Nanobody substitutions at the surface of a PilZ domain protein

The target is a PilZ domain-containing protein from an unclassified Sphingomonas. The site spans strands and loops, where a hydrophobic patch lies among several arginines.

Target sequence: MNTAGLRTSIDDRSEPRIDVIHRTRLTGADGVDRLVTVVNVSARGLMVRVEGDHAEGDCVQIILPRVGKVAAQVRWSLGGRIGCRLDRMIGMSDYHAILQAMRRA

Starting nanobody: QVQLQESGGGLVQPGGSLRLSCAASGLTENVFADSWYRQAPGKERELVATTFSDGFYQQYADSVKGRFTISRDNAKNTVSLQMNSLKPEDTAVYYCNLLLDVDGDPDRYWGQGTQVTVSS

Folding the sequences together gives this model.
């Protein structure tokens, strides 16, 4: 049963965020490379579980399937998670391919 | 438009329990995190508890760990804070906060607050 204000249907227009569990690497603003977990993804954004301090405004790079290293900016940090906005939106074909790769892994 | 309504506050004796609820309406975006904050007289608003959209990750202020539990009911678009073993220092106005993600930018919404008073 869907709740008001939330979407669970398949829709190829503007996609909502999708919950995932994808281990990858993130290069922080300090230049340090860390193993992290992507826990949520959309065409423009990521939620990442990461250790260490990451400030709002920090520029980071994250490795994603199919598209490689992508640049993003930390938009919020809360409870050991950060929300990142990608510098460039992922095209929908690439985004769907990324999701398929994350689900197979 | 998003509206948050807190409820469940009140007067309780030390050692007692209260359950706060925050009902959200007008949601058109995904909620990333639900949080409770509190503000005691003469103090800054402080984070009490947070739960994330996947439901498995919660964070608590050190002062409430083991006593408070945050939970979300997705069917009702409601987040709750179970407060046990209440102490006078828990007296504060409690605020619900939602963090929505709109195309990679945070959007935050606050409730109007509910008073919790812990007094002998």
């Amino acid at each position: 049963m869907n709740t008001a204000g939330l979407r669970t249907s398949i829709d190829d227009r503007s996609e909502p965020r999708i919950d995932v569990i994808h281990r990858t690497r993130l290069t922080g603003a300090d230049g340090v490379d860390r193993l992290v977990t992507v826990v949520n993804v959309s065409a423009r954004g990521l939620m990442v579980r990461v250790e260490g301090d990451h400030a709002e405004g920090d520029c980071v790079q994250i490795i994603l399937p199919r598209v490689g290293k992508v640049a993003a900016q930390v938009r919020w940090s809360l409870g050991g998670r950060i929300g990142c906005r990608l510098d460039r939106m992922i095209g929908m074909s690439d985004y769907h391919a990324i999701l398929q790769a994350m689900r197979r892994a | 438009q998003v509206q948050l309504q807190e409820s469940g506050g009140g007067l309780v004796q030390p050692g007692g329990s209260l359950r706060l609820s925050c009902a959200a309406s007008g949601l058109t975006e995904n909620v990333f995190a639900d949080s409770w904050y509190r503000q005691a007289p003469g103090k800054e608003r402080e984070l009490v508890a947070t739960t994330f959209s996947d439901g498995f990750y919660q964070q608590y202020a050190d002062s409430v760990k083991g006593r408070f539990t945050i939970s979300r009911d997705n069917a009702k678009n409601t987040v709750s804070l179970q407060m046990n073993s209440l102490k006078p220092e828990d007296t504060a106005v409690y605020y619900c906060n939602l963090l929505l993600d709109v195309d990679g930018d945070p959007d935050r919404y606050w409730g109007q607050g509910t008073q919790v008073t812990v007094s002998s």

All structures and binding effects described here are computed, not measured. Numbering is sequential along each chain, and residues belong to the nanobody unless marked as the target's.

Initially, Phe52 in CDR2 and Leu99 and Pro106 in CDR3 lie against target Trp76. Asp54 pairs with target Arg81, Asp101 with target Arg17, and Asp105 with target Arg75 and Arg85. Each trial modifies the best design so far, called the reference, and is compared with it.

Trial 1, Glu29→Asp with Phe32→Met in CDR1, scores above the starting design. Phe32 rests on target Arg17, Asn40 and Met47, whereas methionine meets target Met47 and Trp76, suggesting that a flexible chain suits the hydrophobic patch. Position 29 has no lasting contact in either form, though its contribution cannot be separated. Both substitutions are kept.

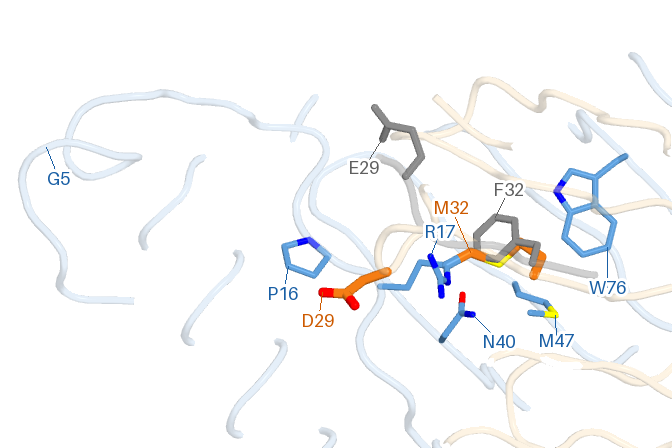
Phe32→Met and Glu29→Asp near target Arg17, Met47 and Trp76, with old side chains gray, new ones orange and target residues blue. Only one of the repeated predictions is pictured each time, with dashes for its possible hydrogen bonds; the text follows the consensus of the predictions, so the two can differ.

Trial 2 makes Tyr57→Asn and Asp101→Asn, and the modelled interface deteriorates. Position 57 trades packing on target Arg49 and Arg81, and a hydrogen bond to the former, for a hydrogen bond to the latter. Position 101 loses its charge and its hydrogen bond to target Trp76, lying against target Arg17 instead. Either change could be responsible.

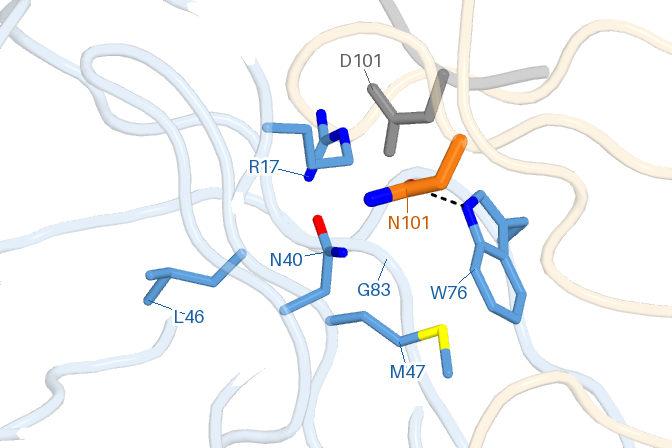
Asp101→Asn near target Arg17, Met47 and Trp76.

In trial 3, Asn30→Trp with Ser35→Phe scores far below the reference. Asn30 only grazes target Ser14 and Arg17, as Ser35 does target Leu78. The variant cannot be placed reliably, so crowding by the two rings is only a possible explanation.

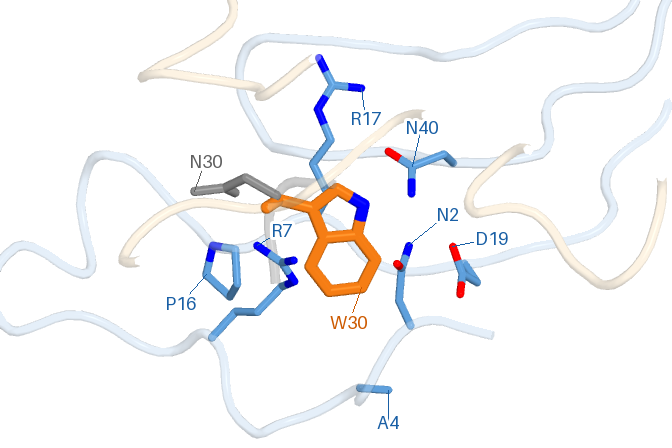
Asn30→Trp near target Pro16, Arg17 and Asn40.

Met32→Phe and Asp54→Glu, in trial 4, score below the reference. No dependable pose emerges. The restored ring may fit poorly between target Met47 and Trp76, or the longer acid may misalign the salt bridge to target Arg81.

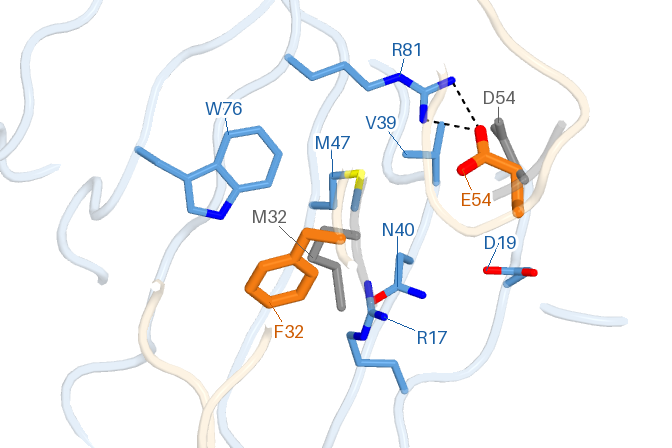
Met32→Phe and Asp54→Glu near target Met47, Trp76 and Arg81.

Trial 5, Asp29→Phe with Asn30→Pro, scores about level with the reference and is not adopted. In a shifted pose, Phe29 brushes target Ala4 and Ser14, while Pro30 has no steady partner. Phe52 gains packing on target Trp76 as Asp101 loses its hydrogen bond there, changes that may offset each other.

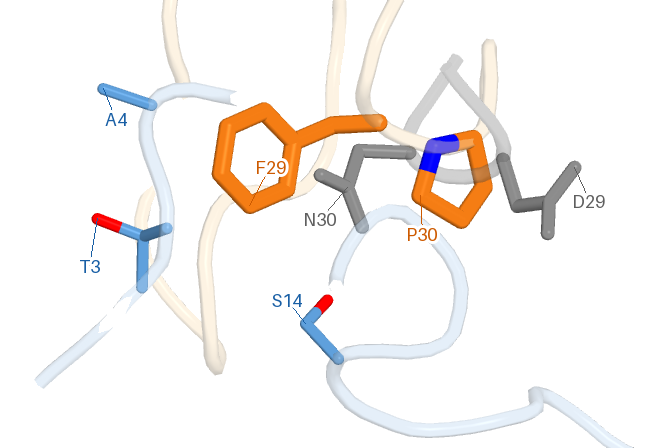
Asp29→Phe and Asn30→Pro near target Thr3, Ala4 and Ser14, with the old binder laid onto the new pose.

With Gly104→Ser and Asp105→Glu in trial 6, the modelled interface deteriorates. The pose moves, and both CDR3 residues disengage, losing the glycine's backbone hydrogen bond to target Arg75 and the salt bridges to target Arg75 and Arg85. Glycine may permit a loop shape that serine disfavors.

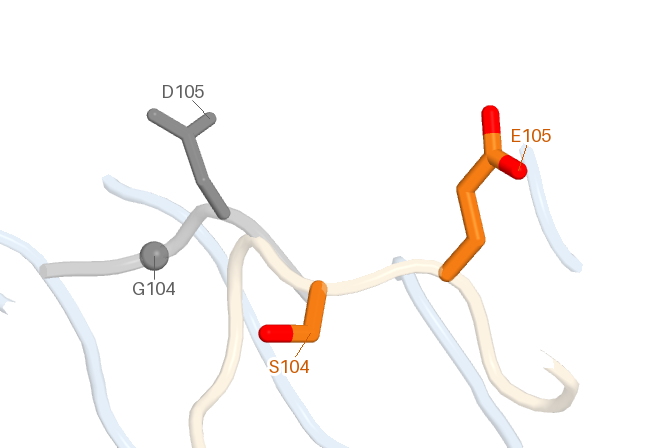
Gly104→Ser and Asp105→Glu, with the old binder laid onto the new pose.

Trial 7 combines Ser53→Trp and Leu99→Ala and scores far below the reference, with no reliable placement. Alanine removes most of a side chain that covers target Trp76, while tryptophan adds bulk where serine just reaches target Asn40 and Met47. Lost packing and crowding are both plausible.

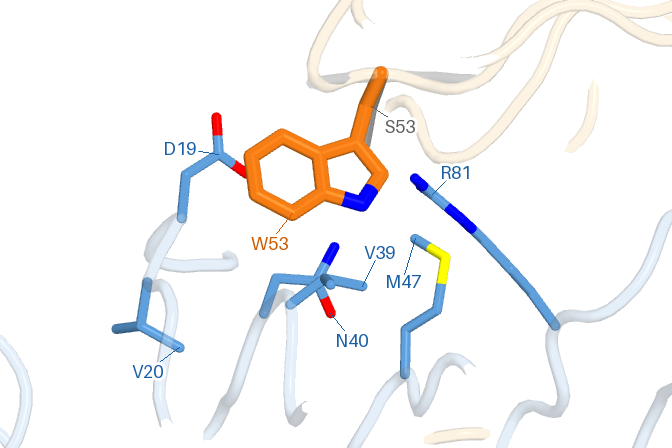
Ser53→Trp near target Val39, Asn40 and Met47, with the variant laid onto the earlier pose.

Thr50→Val with Phe52→Leu, trial 8, scores below the reference. Both original residues rest on target Leu78, and Phe52 also spans target Gly79 and Arg81. The new pose is uncertain, but hydrophobicity alone seems insufficient to replace the flat ring and its neighboring threonine.

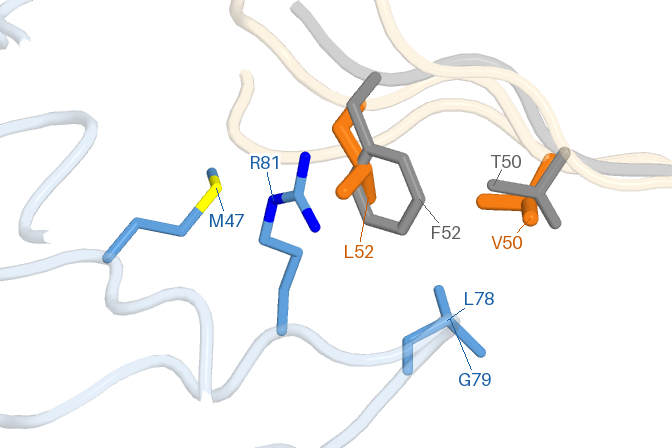
Phe52→Leu and Thr50→Val near target Leu78, Gly79 and Arg81.

Trial 9 introduces Asp101→Gly and Pro106→Ala, and the modelled interface deteriorates. Glycine loses the hydrogen bond to target Trp76, and alanine only skims that ring, where proline lies against both it and target Arg75. The pose shifts, perhaps because both substitutions also loosen CDR3.

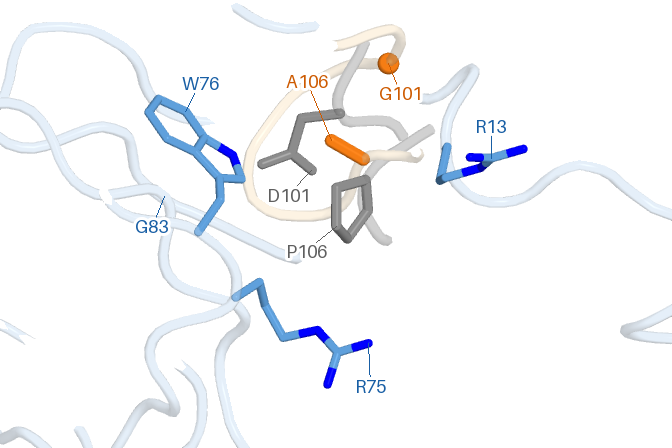
Asp101→Gly and Pro106→Ala near target Arg75 and Trp76.

In trial 10, Asp29→Asn and Leu99→Ser score far below the reference. The variant has no trustworthy pose. Since Asp29 lacks a stable contact, the likelier cause is a small polar residue replacing the leucine on target Trp76.

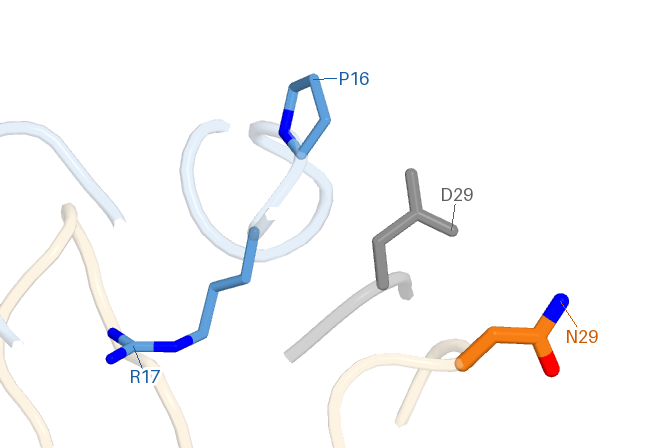
Asp29→Asn near target Pro16 and Arg17.

Trial 11, Ala33→Val with Leu99→Phe, scores below the reference and leaves the pose unresolved. Ala33 lightly touches target Leu78 and Leu99 sits on target Trp76, so enlarging both may overfill the space above this patch.

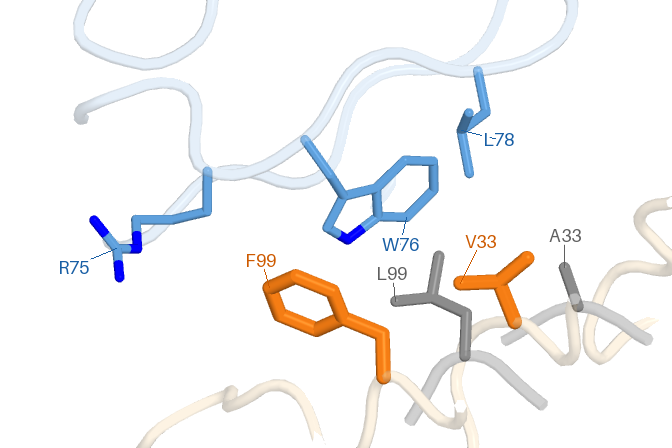
Leu99→Phe and Ala33→Val near target Arg75, Trp76 and Leu78.

With Val102→Tyr and Asp105→Glu in trial 12, the modelled interface improves. Glu105 keeps the salt bridges to target Arg75 and Arg85 and adds packing along the latter, while Tyr102 only grazes target Ser14 and Arg85. Glutamate is thus tolerated here, which points to Ser104, alone or combined with it, as the difficulty in trial 6. Both substitutions carry forward.

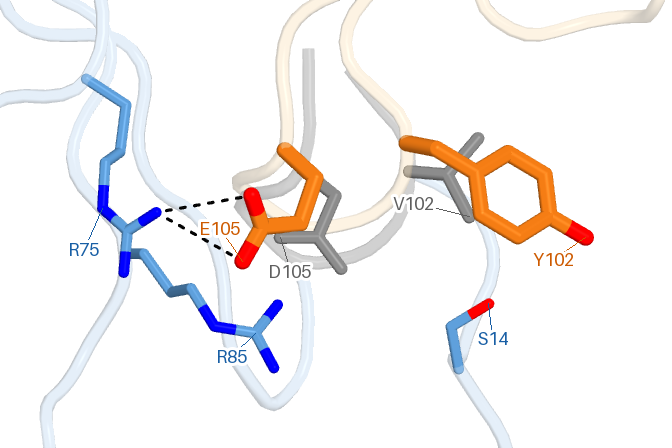
Asp105→Glu and Val102→Tyr near target Ser14, Arg75 and Arg85.

Trial 13 makes Met32→Val and Tyr57→Thr and scores above the reference. Valine retains the contacts with target Met47 and Trp76 using a shorter, less flexible chain. Threonine replaces tyrosine's packing on target Arg81 with a hydrogen bond. Either could help, and both are retained.

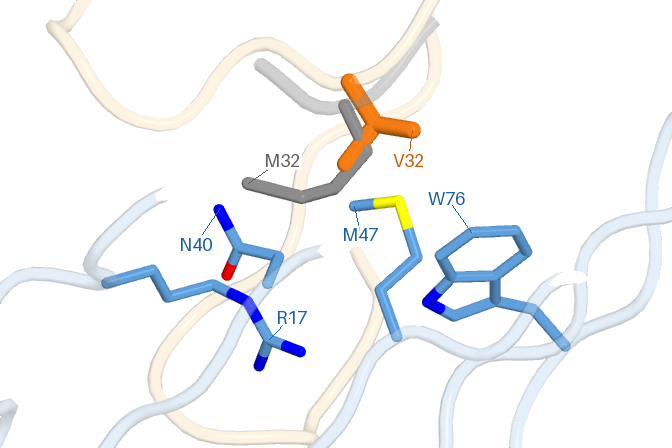
Met32→Val near target Met47 and Trp76.

Gln59→His and Pro106→Gln, in trial 14, score far below the reference. His59 still meets target Gly79, and Gln106 stays on target Trp76 while exchanging packing on target Arg75 for a hydrogen bond to its backbone. These contacts do not explain so large a drop, though proline's rigidity may matter.

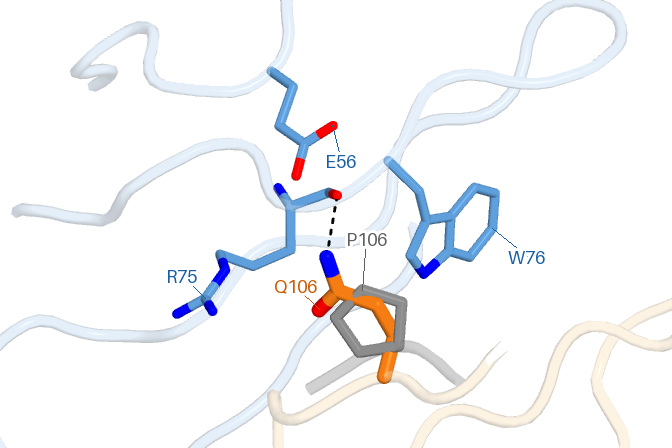
Pro106→Gln near target Glu56, Arg75 and Trp76.

Trial 15 pairs Phe52→Asn with Tyr102→Ile, and the modelled interface deteriorates. Asn52 still lies against target Arg81 but loses target Leu78, and Thr57 loses its hydrogen bond. Position 102 remains marginal, so removal of the ring is the more likely cause.

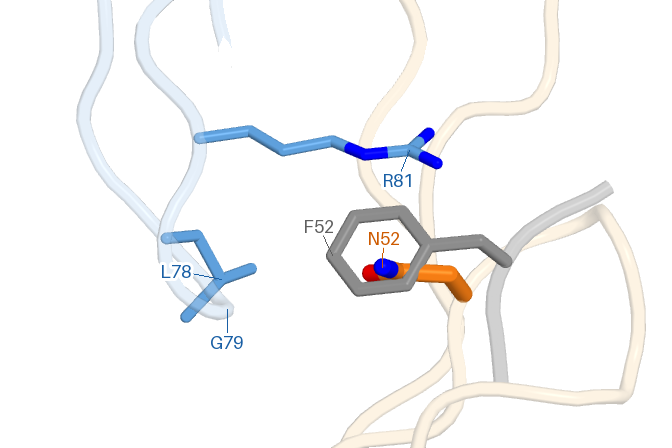
Phe52→Asn near target Leu78, Gly79 and Arg81.

In trial 16, Asp29→Thr with Asp101→Thr scores above the reference. Position 101 gives up its salt bridge and packing with target Arg17 but keeps the hydrogen bond to target Trp76 and now packs there too, as suits a side chain bearing hydroxyl and methyl groups. As the pose shifts, Asn30 engages target Arg17, Glu105 adds packing on target Arg75, and Thr57 loses its hydrogen bond. Thr29 has no steady contact. Both substitutions are kept.

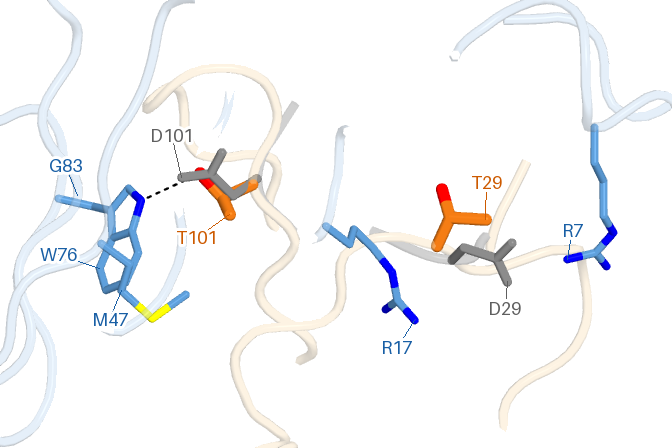
Asp101→Thr and Asp29→Thr near target Arg17, Met47 and Trp76.

The best design, from trial 16, carries Thr29, Val32, Thr57, Thr101, Tyr102 and Glu105. It scores far above the start, and its interface is predicted with confidence.

Final nanobody: QVQLQESGGGLVQPGGSLRLSCAASGLTTNVVADSWYRQAPGKERELVATTFSDGFTQQYADSVKGRFTISRDNAKNTVSLQMNSLKPEDTAVYYCNLLLTYDGEPDRYWGQGTQVTVSS

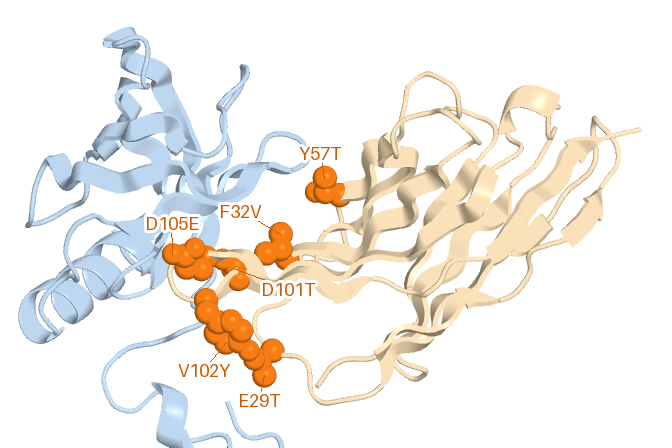
The final complex, with the target pale blue, the binder pale orange and side chains that differ from the start as orange spheres.

The predictions favor closely fitted hydrophobic cover for target Met47, Trp76 and Leu78: a nonaromatic side chain such as valine at binder position 32, phenylalanine at 52, leucine at 99 and proline at 106. At 101 they favor a small residue that can both hydrogen-bond to target Trp76 and pack against it. Around this core they favor complementary charges and polar groups, with Asp54 facing target Arg81, Glu105 bridging target Arg75 and Arg85, Arg108 pairing with target Glu56, and Asn30 meeting target Arg17.

Because substitutions come in pairs, each positional preference is an inference. With that limit, the predictions argue against bulky rings at binder positions 30, 35 and 53, shrinking or enlarging Leu99, removing the ring of Phe52, and replacing Gly104 or Pro106, which probably shape CDR3.